# Shaping a nanobody against 7,8-dihydroneopterin aldolase

The target is 7,8-dihydroneopterin aldolase, an enzyme of folate synthesis, here from Armatimonadota. The site centres on a short helix and a neighbouring proline-rich loop, and the binder is a 122-residue nanobody.

Target sequence: MAIVFVKGLRAFGRHGVTEQERVAGCDLVVDLELLTPDESASTDEIEHTADYGVAARIAQEVIEGTSAATVEWLAGEIGRRVLSQMPQVQQATVSVAKPTPPLPYDLDCVGATVRTAR

Starting nanobody: QVQLVESGGGLVQAGGSLRLSCAASGSISSFNFMGWYRQAPGKQRELVAVISFRGRTGYADSVEGRSTISSDNAKNTVYLQLSSLKPEDTAVYYCNAVRISYLGGDYADDYWGQGTQVTVSS

Co-folded model of the target and the binder:
Amino acid sequence: MAIVFVKGLRAFGRHGVTEQERVAGCDLVVDLELLTPDESASTDEIEHTADYGVAARIAQEVIEGTSAATVEWLAGEIGRRVLSQMPQVQQATVSVAKPTPPLPYDLDCVGATVRTAR
Amino acid sequence: QVQLVESGGGLVQAGGSLRLSCAASGSISSFNFMGWYRQAPGKQRELVAVISFRGRTGYADSVEGRSTISSDNAKNTVYLQLSSLKPEDTAVYYCNAVRISYLGGDYADDYWGQGTQVTVSS
Repeated sequence: MAIVFVKGLRAFGRHGVTEQERVAGCDLVVDLELLTPDESASTDEIEHTADYGVAARIAQEVIEGTSAATVEWLAGEIGRRVLSQMPQVQQATVSVAKPTPPLPYDLDCVGATVRTAR
Repeated sequence: QVQLVESGGGLVQAGGSLRLSCAASGSISSFNFMGWYRQAPGKQRELVAVISFRGRTGYADSVEGRSTISSDNAKNTVYLQLSSLKPEDTAVYYCNAVRISYLGGDYADDYWGQGTQVTVSS
């Protein structure tokens, strides 16, 4: 089994439970881990691996093209679309983080990680 | 309890400008967002502009390019500069403040001012 990954994908979207947060918008950071068959690591063949460029595009499209209440939903939707569009991926682990959340705490980020499998 | 007091409304001719002010009785940095809503007669209240405590701004499509929201934390005041005013901008403008909690039964607490009338004549 091999894990193909995208780390630190930055995208802007209009998400949040409140109208104010959605209108202000938020910067999000996405991490993806895509579990692929053993063949992808042993054969050096493009058709046996996950295209991380396609996965990154899917993530960016979800963040930019939807308006969700929660980062949990965003992470889940990205995972579902990855599995739907990338048949070689057996499991997608998706993290969506807010590095500048509208919260009065001294923290690095808040977010959610969702694992979606076939 | 936080009090929000709007000022700067009035009568203005189309194409003109106004600056609305919202003075808070407490620190505005304690709110996640402050902003402005408006309500025209017979219509629902709609968001006009918002500013986060970190300075990120957002605008409704109807006023984007014609409005600027800003804050002065030292004066506990939020401003809305409106320009190129149109008769359809006629409304009562309300200051709004929001405190967000991810873990409560109420996800966010909204605070409202009494409103200030803006009337744009043709």

All structures and binding outcomes here come from computation, not measurement. Numbering runs sequentially along each chain, with no antibody scheme.

At the start, the target helix presents Gln20 to hydrogen bonds from the binder's Tyr37, Asn96 and Asp110. Nonpolar binder side chains cover the target's Val23 and Ala24 on the helix, and Pro102 and Leu103 on the loop. Each candidate carries replacements in the nanobody and is compared with the reference, the best design so far, from which it is built.

## Between the helix and the proline-rich loop

The first candidate changes asparagine 32 to tyrosine in CDR1 and tyrosine 59 to arginine in CDR2. Asn32 rests against the target's Pro102 and hydrogen-bonds to its backbone, while Tyr59 only grazes the target's Val23.

Against the reference, this pair likely loses on binding. No reliable bound structure emerges, but a tyrosine ring may be too bulky to take over the small amide's backbone bond.

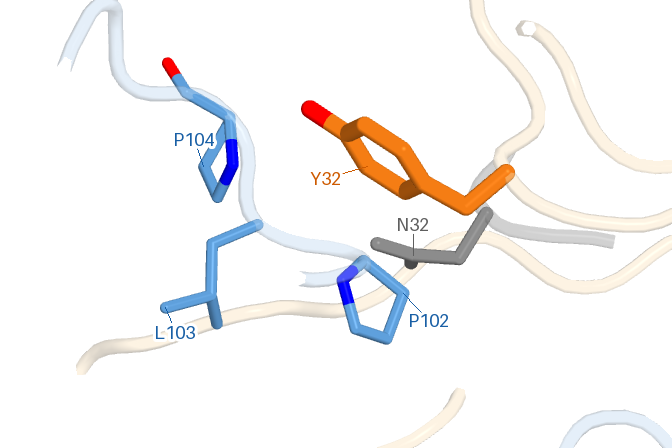
Asparagine 32 to tyrosine is shown with the old side chain in gray, the new one in orange, and the target's Pro102, Leu103 and Pro104 in blue. These views use one predicted model apiece and draw its polar contacts as dashes; the text follows the consensus of the predictions, so the two can differ.

Next, phenylalanine 33 to tyrosine accompanies tyrosine 59 to arginine. Unlike the peripheral Tyr59, Phe33 spans both parts of the site, touching the target's Gln20, Glu21, Ala24 and Pro102.

This variant's predicted affinity stays about level with the reference, and it is not kept. Tyr33 holds the same partners and Arg59 remains marginal, though the binder's Ile100 loses contact with the target's Thr18. The aromatic ring seems to do the same job with or without a hydroxyl.

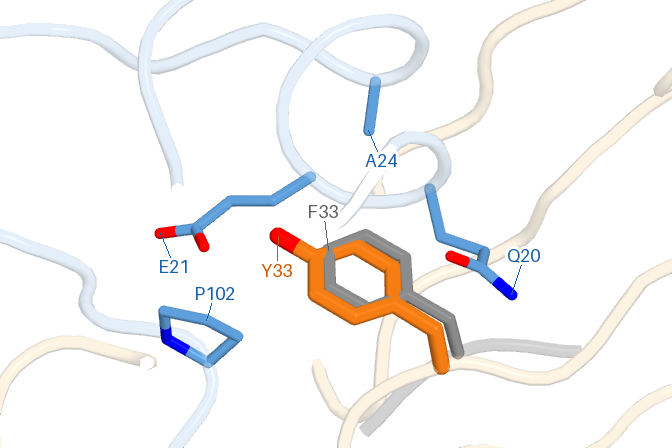
Phenylalanine 33 to tyrosine is shown with the target's Gln20, Glu21, Ala24 and Pro102.

Another candidate combines phenylalanine 33 to serine with isoleucine 100 to methionine. These alter the ring between helix and loop, and the CDR3 side chain lying against the target's Thr18.

Relative to the reference, the pair is predicted to disfavor complex formation. Its contacts are uncertain. Serine plausibly leaves a gap where the ring sits, but methionine may share the blame.

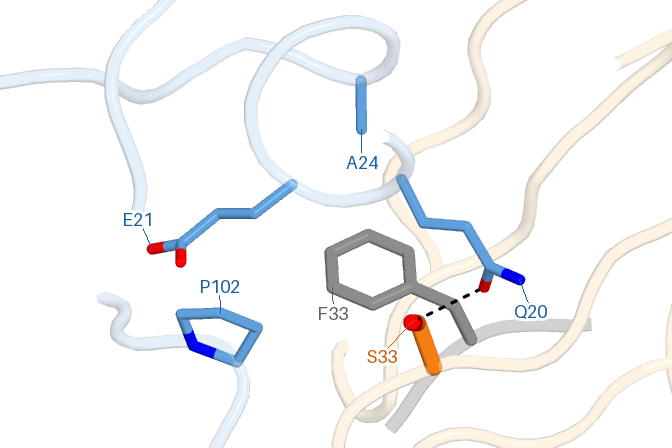
Phenylalanine 33 to serine appears among the target's Gln20, Glu21, Ala24 and Pro102.

Arginine 54 to lysine, tyrosine 107 to phenylalanine and aspartate 110 to phenylalanine come together. Arg54 hydrogen-bonds to the target's Pro101 backbone and Asp110 to its Gln20, while Tyr107 has no lasting partner.

Predicted affinity stays about the same, so the reference stands. Lys54, also a donor, preserves the backbone bond. Phe107 stays clear of the target and Phe110 merely brushes Gln20. The bond from position 110 may be dispensable because other binder residues also serve Gln20.

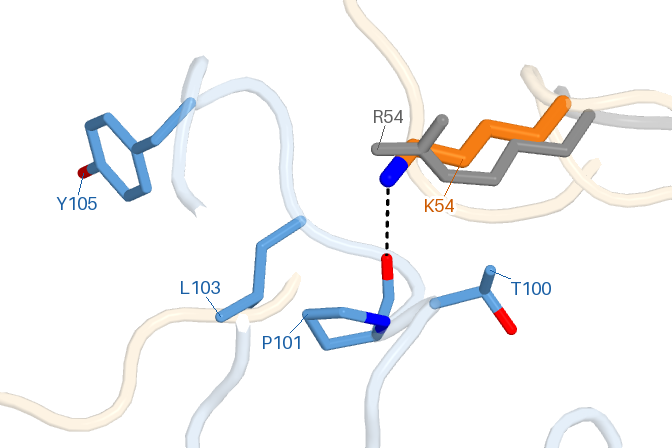
Arginine 54 to lysine is shown beside the target's Thr100, Pro101, Leu103 and Tyr105.

## The CDR2 edge beside the helix

Glycine 58 to asparagine is tried alone. Gly58 makes only glancing contact with the target's Val23 and Ala24.

The binder bearing it is expected to stick less well than the reference. The model cannot place it with confidence. There may be little room for a side chain here, or the backbone may need a shape that glycine adopts most easily.

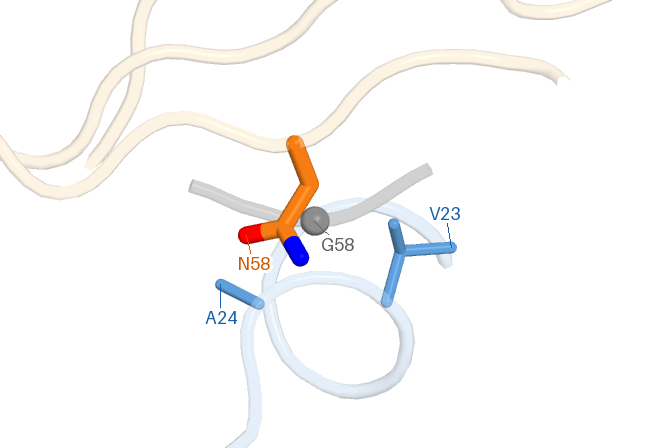
Glycine 58 to asparagine appears next to the target's Val23 and Ala24.

The following candidate changes glycine 58 to threonine and tyrosine 59 to proline, both at the fringe of the target's Val23.

Against the reference, it likely loses on binding, and it yields no dependable geometry. Branched threonine could crowd the helix, and proline could distort the binder's backbone, but their effects cannot be separated.

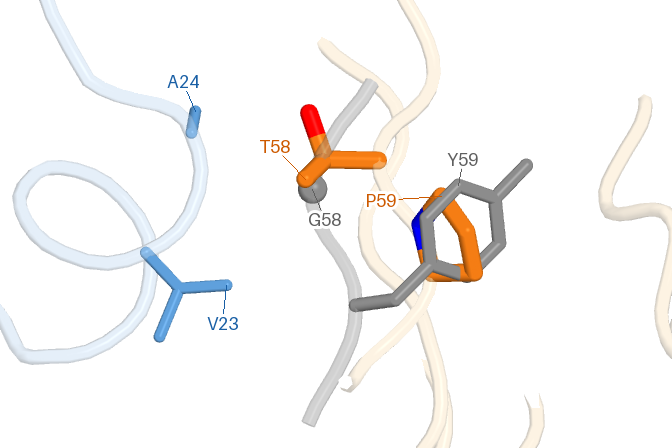
Glycine 58 to threonine and tyrosine 59 to proline are shown with the target's Val23 and Ala24.

Asparagine 32 to tyrosine now joins threonine 57 to leucine and glycine 58 to tryptophan. Asn32 bonds to the target's Pro102 backbone, while Thr57 and Gly58 skim the helix around its Ala24.

This variant's predicted affinity sinks far below the reference. Without a trustworthy structure the cause is conjecture, but large rings at both the loop and the helix may keep the surfaces apart.

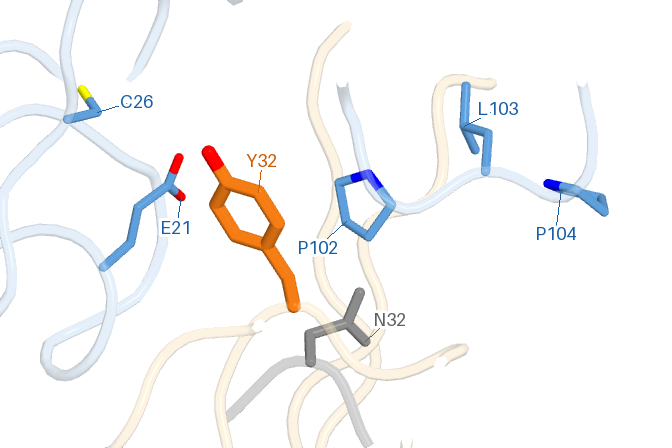
Asparagine 32 to tyrosine is shown with the target's Glu21, Cys26, Pro102, Leu103 and Pro104.

Phenylalanine 33 to tyrosine is then combined with glycine 58 to serine and alanine 108 to isoleucine. Phe33 bridges helix and loop, Gly58 borders the helix, and Ala108 in CDR3 just reaches the target's Thr18.

In the model, the combination seems to disfavor complex formation, and its contacts are unresolved. Since Tyr33 is tolerated in an earlier pairing, suspicion falls on the other replacements. Every candidate that gives up Gly58 fares worse, which suggests that even serine is unwelcome there.

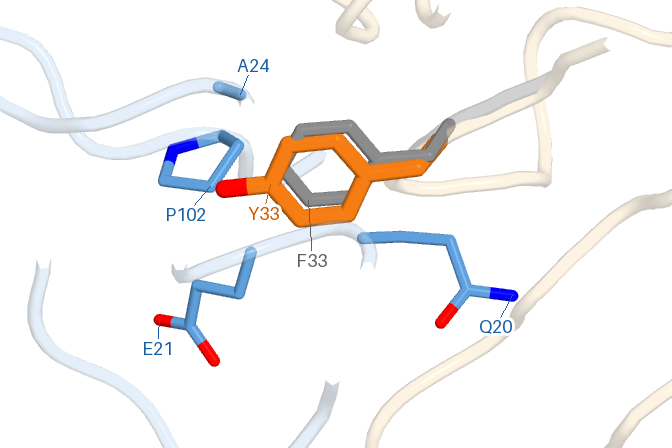
Phenylalanine 33 to tyrosine appears against the target's Gln20, Glu21, Ala24 and Pro102.

Tyrosine 59 to phenylalanine removes the hydroxyl from a residue that scarcely meets the target's Val23.

Predicted affinity is essentially unchanged, and the starting nanobody remains the reference. Phe59 is just as peripheral, so the hydroxyl probably contributes little.

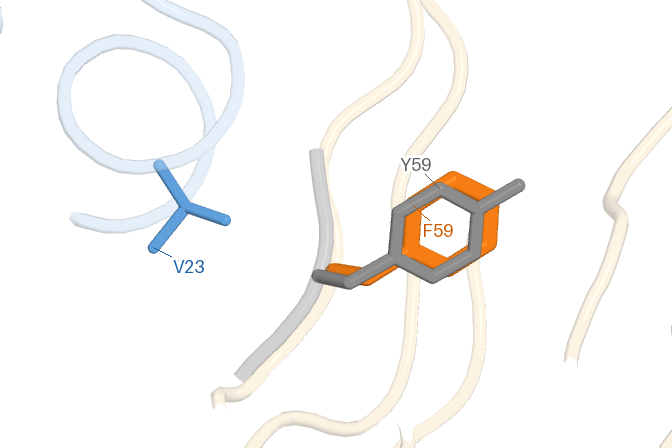
Tyrosine 59 to phenylalanine is shown near the target's Val23.

## CDR3 and the start of the helix

Isoleucine 100 to tyrosine replaces a purely nonpolar side chain whose only partner is the target's Thr18.

The binder bearing it is predicted to stick better than the reference, and it becomes the new reference. Tyr100 still lies against Thr18, now hydrogen-bonds to the target's Thr18 and Glu21, and reaches its Pro102 and Leu103. Tyrosine likely suits this mixed surface because it offers both a ring for packing and a hydroxyl for polar partners.

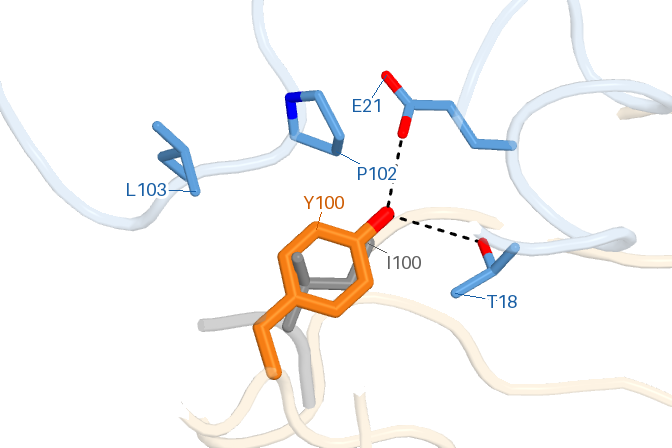
Isoleucine 100 to tyrosine is shown with the target's Thr18, Glu21, Pro102 and Leu103.

With Tyr100 in place, aspartate 106 to glycine removes a charged CDR3 side chain that has no persistent target contact.

Against the reference, it likely ties on binding and is set aside. Gly106 finds no steady partner either, which fits a position outside the interface.

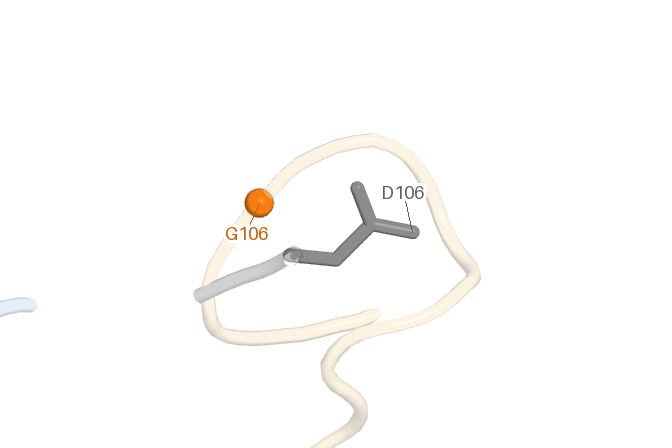
Aspartate 106 to glycine is shown with no target residue near enough to draw.

## Along the proline-rich loop and nearby strand

The next candidate pairs asparagine 32 to serine with arginine 56 to threonine. Asn32 bonds to the target's Pro102 backbone, while Arg56 leans on its Ala24 and forms a salt bridge with its Asp27.

Modelled affinity stays roughly level with the reference, so neither replacement is kept. Ser32 retains the backbone bond and nestles against Pro102, while Thr56 keeps Ala24 but gives up the salt bridge. The binder's Tyr37, Phe53 and Arg54 also lose contacts with the target's Glu19, Pro104 and Leu103, respectively. Either these interactions matter little or serine compensates for them.

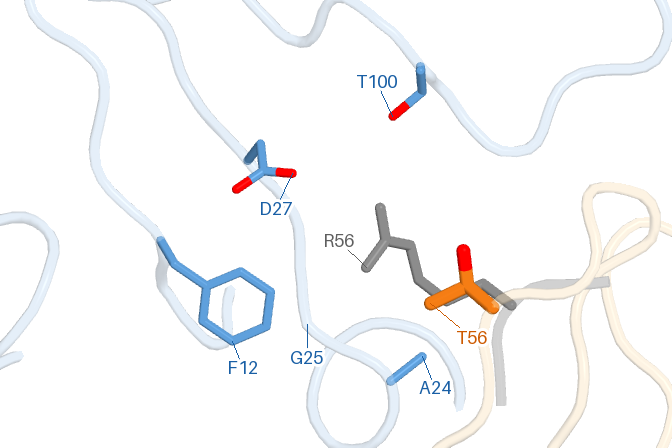
Arginine 56 to threonine is shown with the target's Phe12, Ala24, Gly25, Asp27 and Thr100.

Serine 52 to asparagine enlarges a CDR2 residue that has no stable contact with the target.

Relative to the reference, it is predicted to disfavor complex formation and is dropped. Asn52 gains no partner, while the binder's Tyr37 loses its bond to the target's Glu19, Leu47 parts from Gln20, and Phe53 from Pro104. The larger side chain may subtly shift how the nanobody sits.

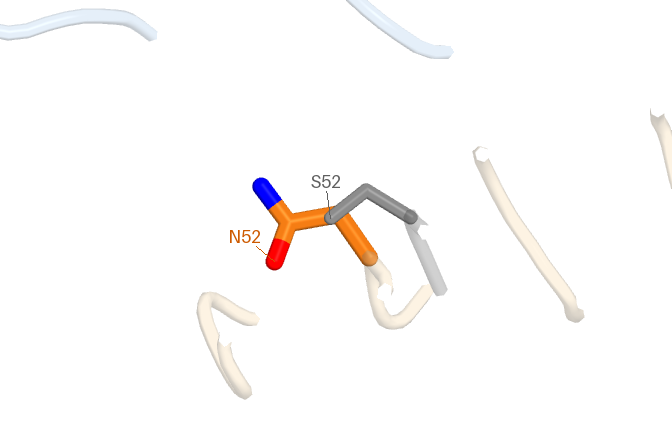
Serine 52 to asparagine appears with no target residue close enough to include.

Phenylalanine 33 to threonine, arginine 54 to phenylalanine and tyrosine 59 to histidine are tested together. Phe33 spans helix and loop, and Tyr59 remains at the margin. In this reference, Arg54 bonds to the target's backbone at Pro101, Leu103 and Tyr105.

Predicted affinity goes down sharply, with no credible bound arrangement to inspect. A reasonable inference is that losing both the bridging ring and the loop's hydrogen-bond donor is costly, though no replacement is isolated.

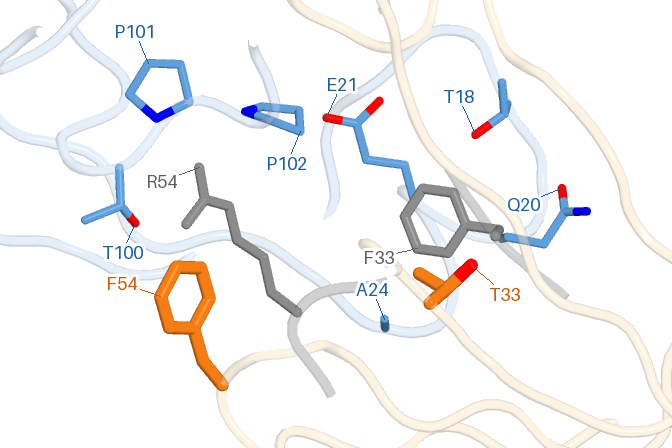
Phenylalanine 33 to threonine and arginine 54 to phenylalanine are shown with the target's Thr18, Gln20, Glu21, Ala24, Thr100, Pro101 and Pro102.

Serine 52 to asparagine is next paired with phenylalanine 53 to isoleucine. Ser52 has no regular partner, whereas Phe53 covers the target's Pro102, Leu103 and Pro104.

This binder is expected to stick better than the reference, and both replacements are carried forward. Ile53 covers the same stretch and Asn52 now meets Pro102, although the binder's Phe33 and Tyr100 lose their packing against the target's Ala24 and Thr18. Since Asn52 alone is unfavorable, the smaller isoleucine may give it room to reach the loop. Ile53 is not tested alone, so it could also supply the gain itself.

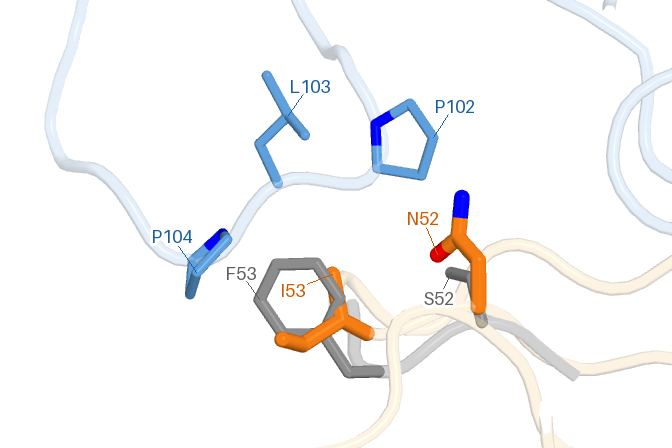
Phenylalanine 53 to isoleucine and serine 52 to asparagine are shown with the target's Pro102, Leu103 and Pro104.

## CDR3 around the target's Thr18 and Gln20

This candidate changes aspartate 106 to glycine, alanine 108 to tyrosine and aspartate 110 to glutamate. Asp106 has no steady partner, Ala108 lightly touches the target's Thr18, and Asp110 bonds to its Gln20.

Against the reference, the set likely wins on binding, and all three are kept. Tyr108 presses against Thr18, Glu110 preserves the Gln20 bond, and Gly106 grazes the target's Val17. The binder's Tyr100 regains its packing on Thr18 but leaves Pro102 and Leu103, and its Tyr107 loses contact with Val17. Fuller coverage of Thr18 is a plausible reason, though the credit belongs to the set.

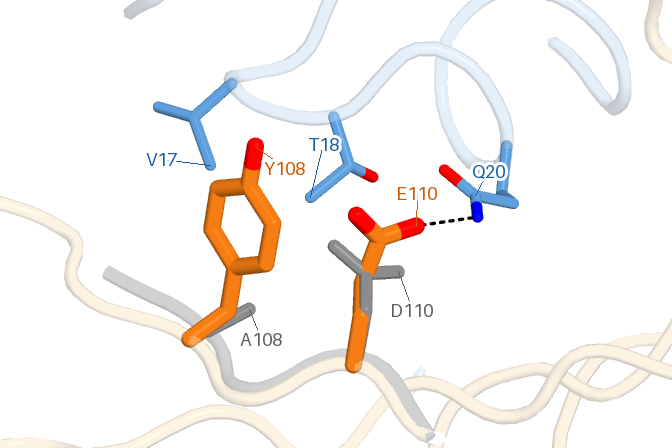
Alanine 108 to tyrosine and aspartate 110 to glutamate are shown with the target's Val17, Thr18 and Gln20.

## The interface as a whole

The best design carries Asn52, Ile53, Tyr100, Gly106, Tyr108 and Glu110. It is predicted to bind far better than the starting nanobody, with moderate confidence in its modelled interface.

Final nanobody: QVQLVESGGGLVQAGGSLRLSCAASGSISSFNFMGWYRQAPGKQRELVAVINIRGRTGYADSVEGRSTISSDNAKNTVYLQLSSLKPEDTAVYYCNAVRYSYLGGGYYDEYWGQGTQVTVSS

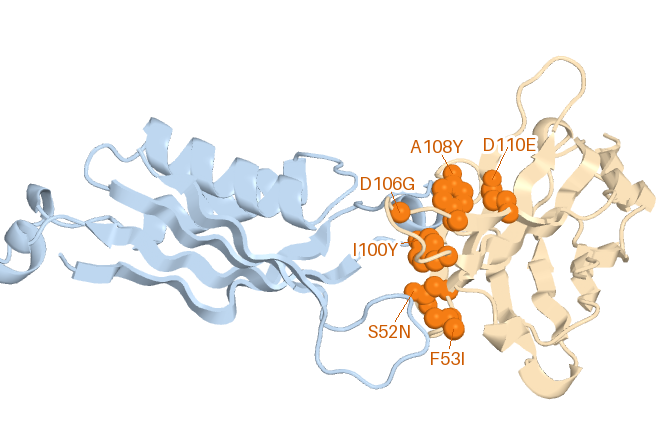
The final complex shows the target in pale blue and the binder in pale orange, with side chains that differ from the start as orange spheres.

At the helix, the predictions favor hydrogen-bonding partners for the target's Gln20, supplied by binder positions 37, 96 and the more tolerant 110, with nonpolar support from Leu47, Val50 and Val98. They favor an aromatic ring at binder position 33 and a tyrosine at 100 to bond with the target's Thr18 and Glu21, perhaps helped by another ring at 108.

At the proline-rich loop, they favor a small polar residue at binder position 32 and a long donor at 54 for the target's backbone, with Asn52 and Ile53 together against its nonpolar surface. They argue against replacing Gly58 or introducing Asn52 beside Phe53. Less directly, since the evidence comes from combinations, they also discourage a bulky ring at 32, a small side chain at 33 and loss of the donor at 54.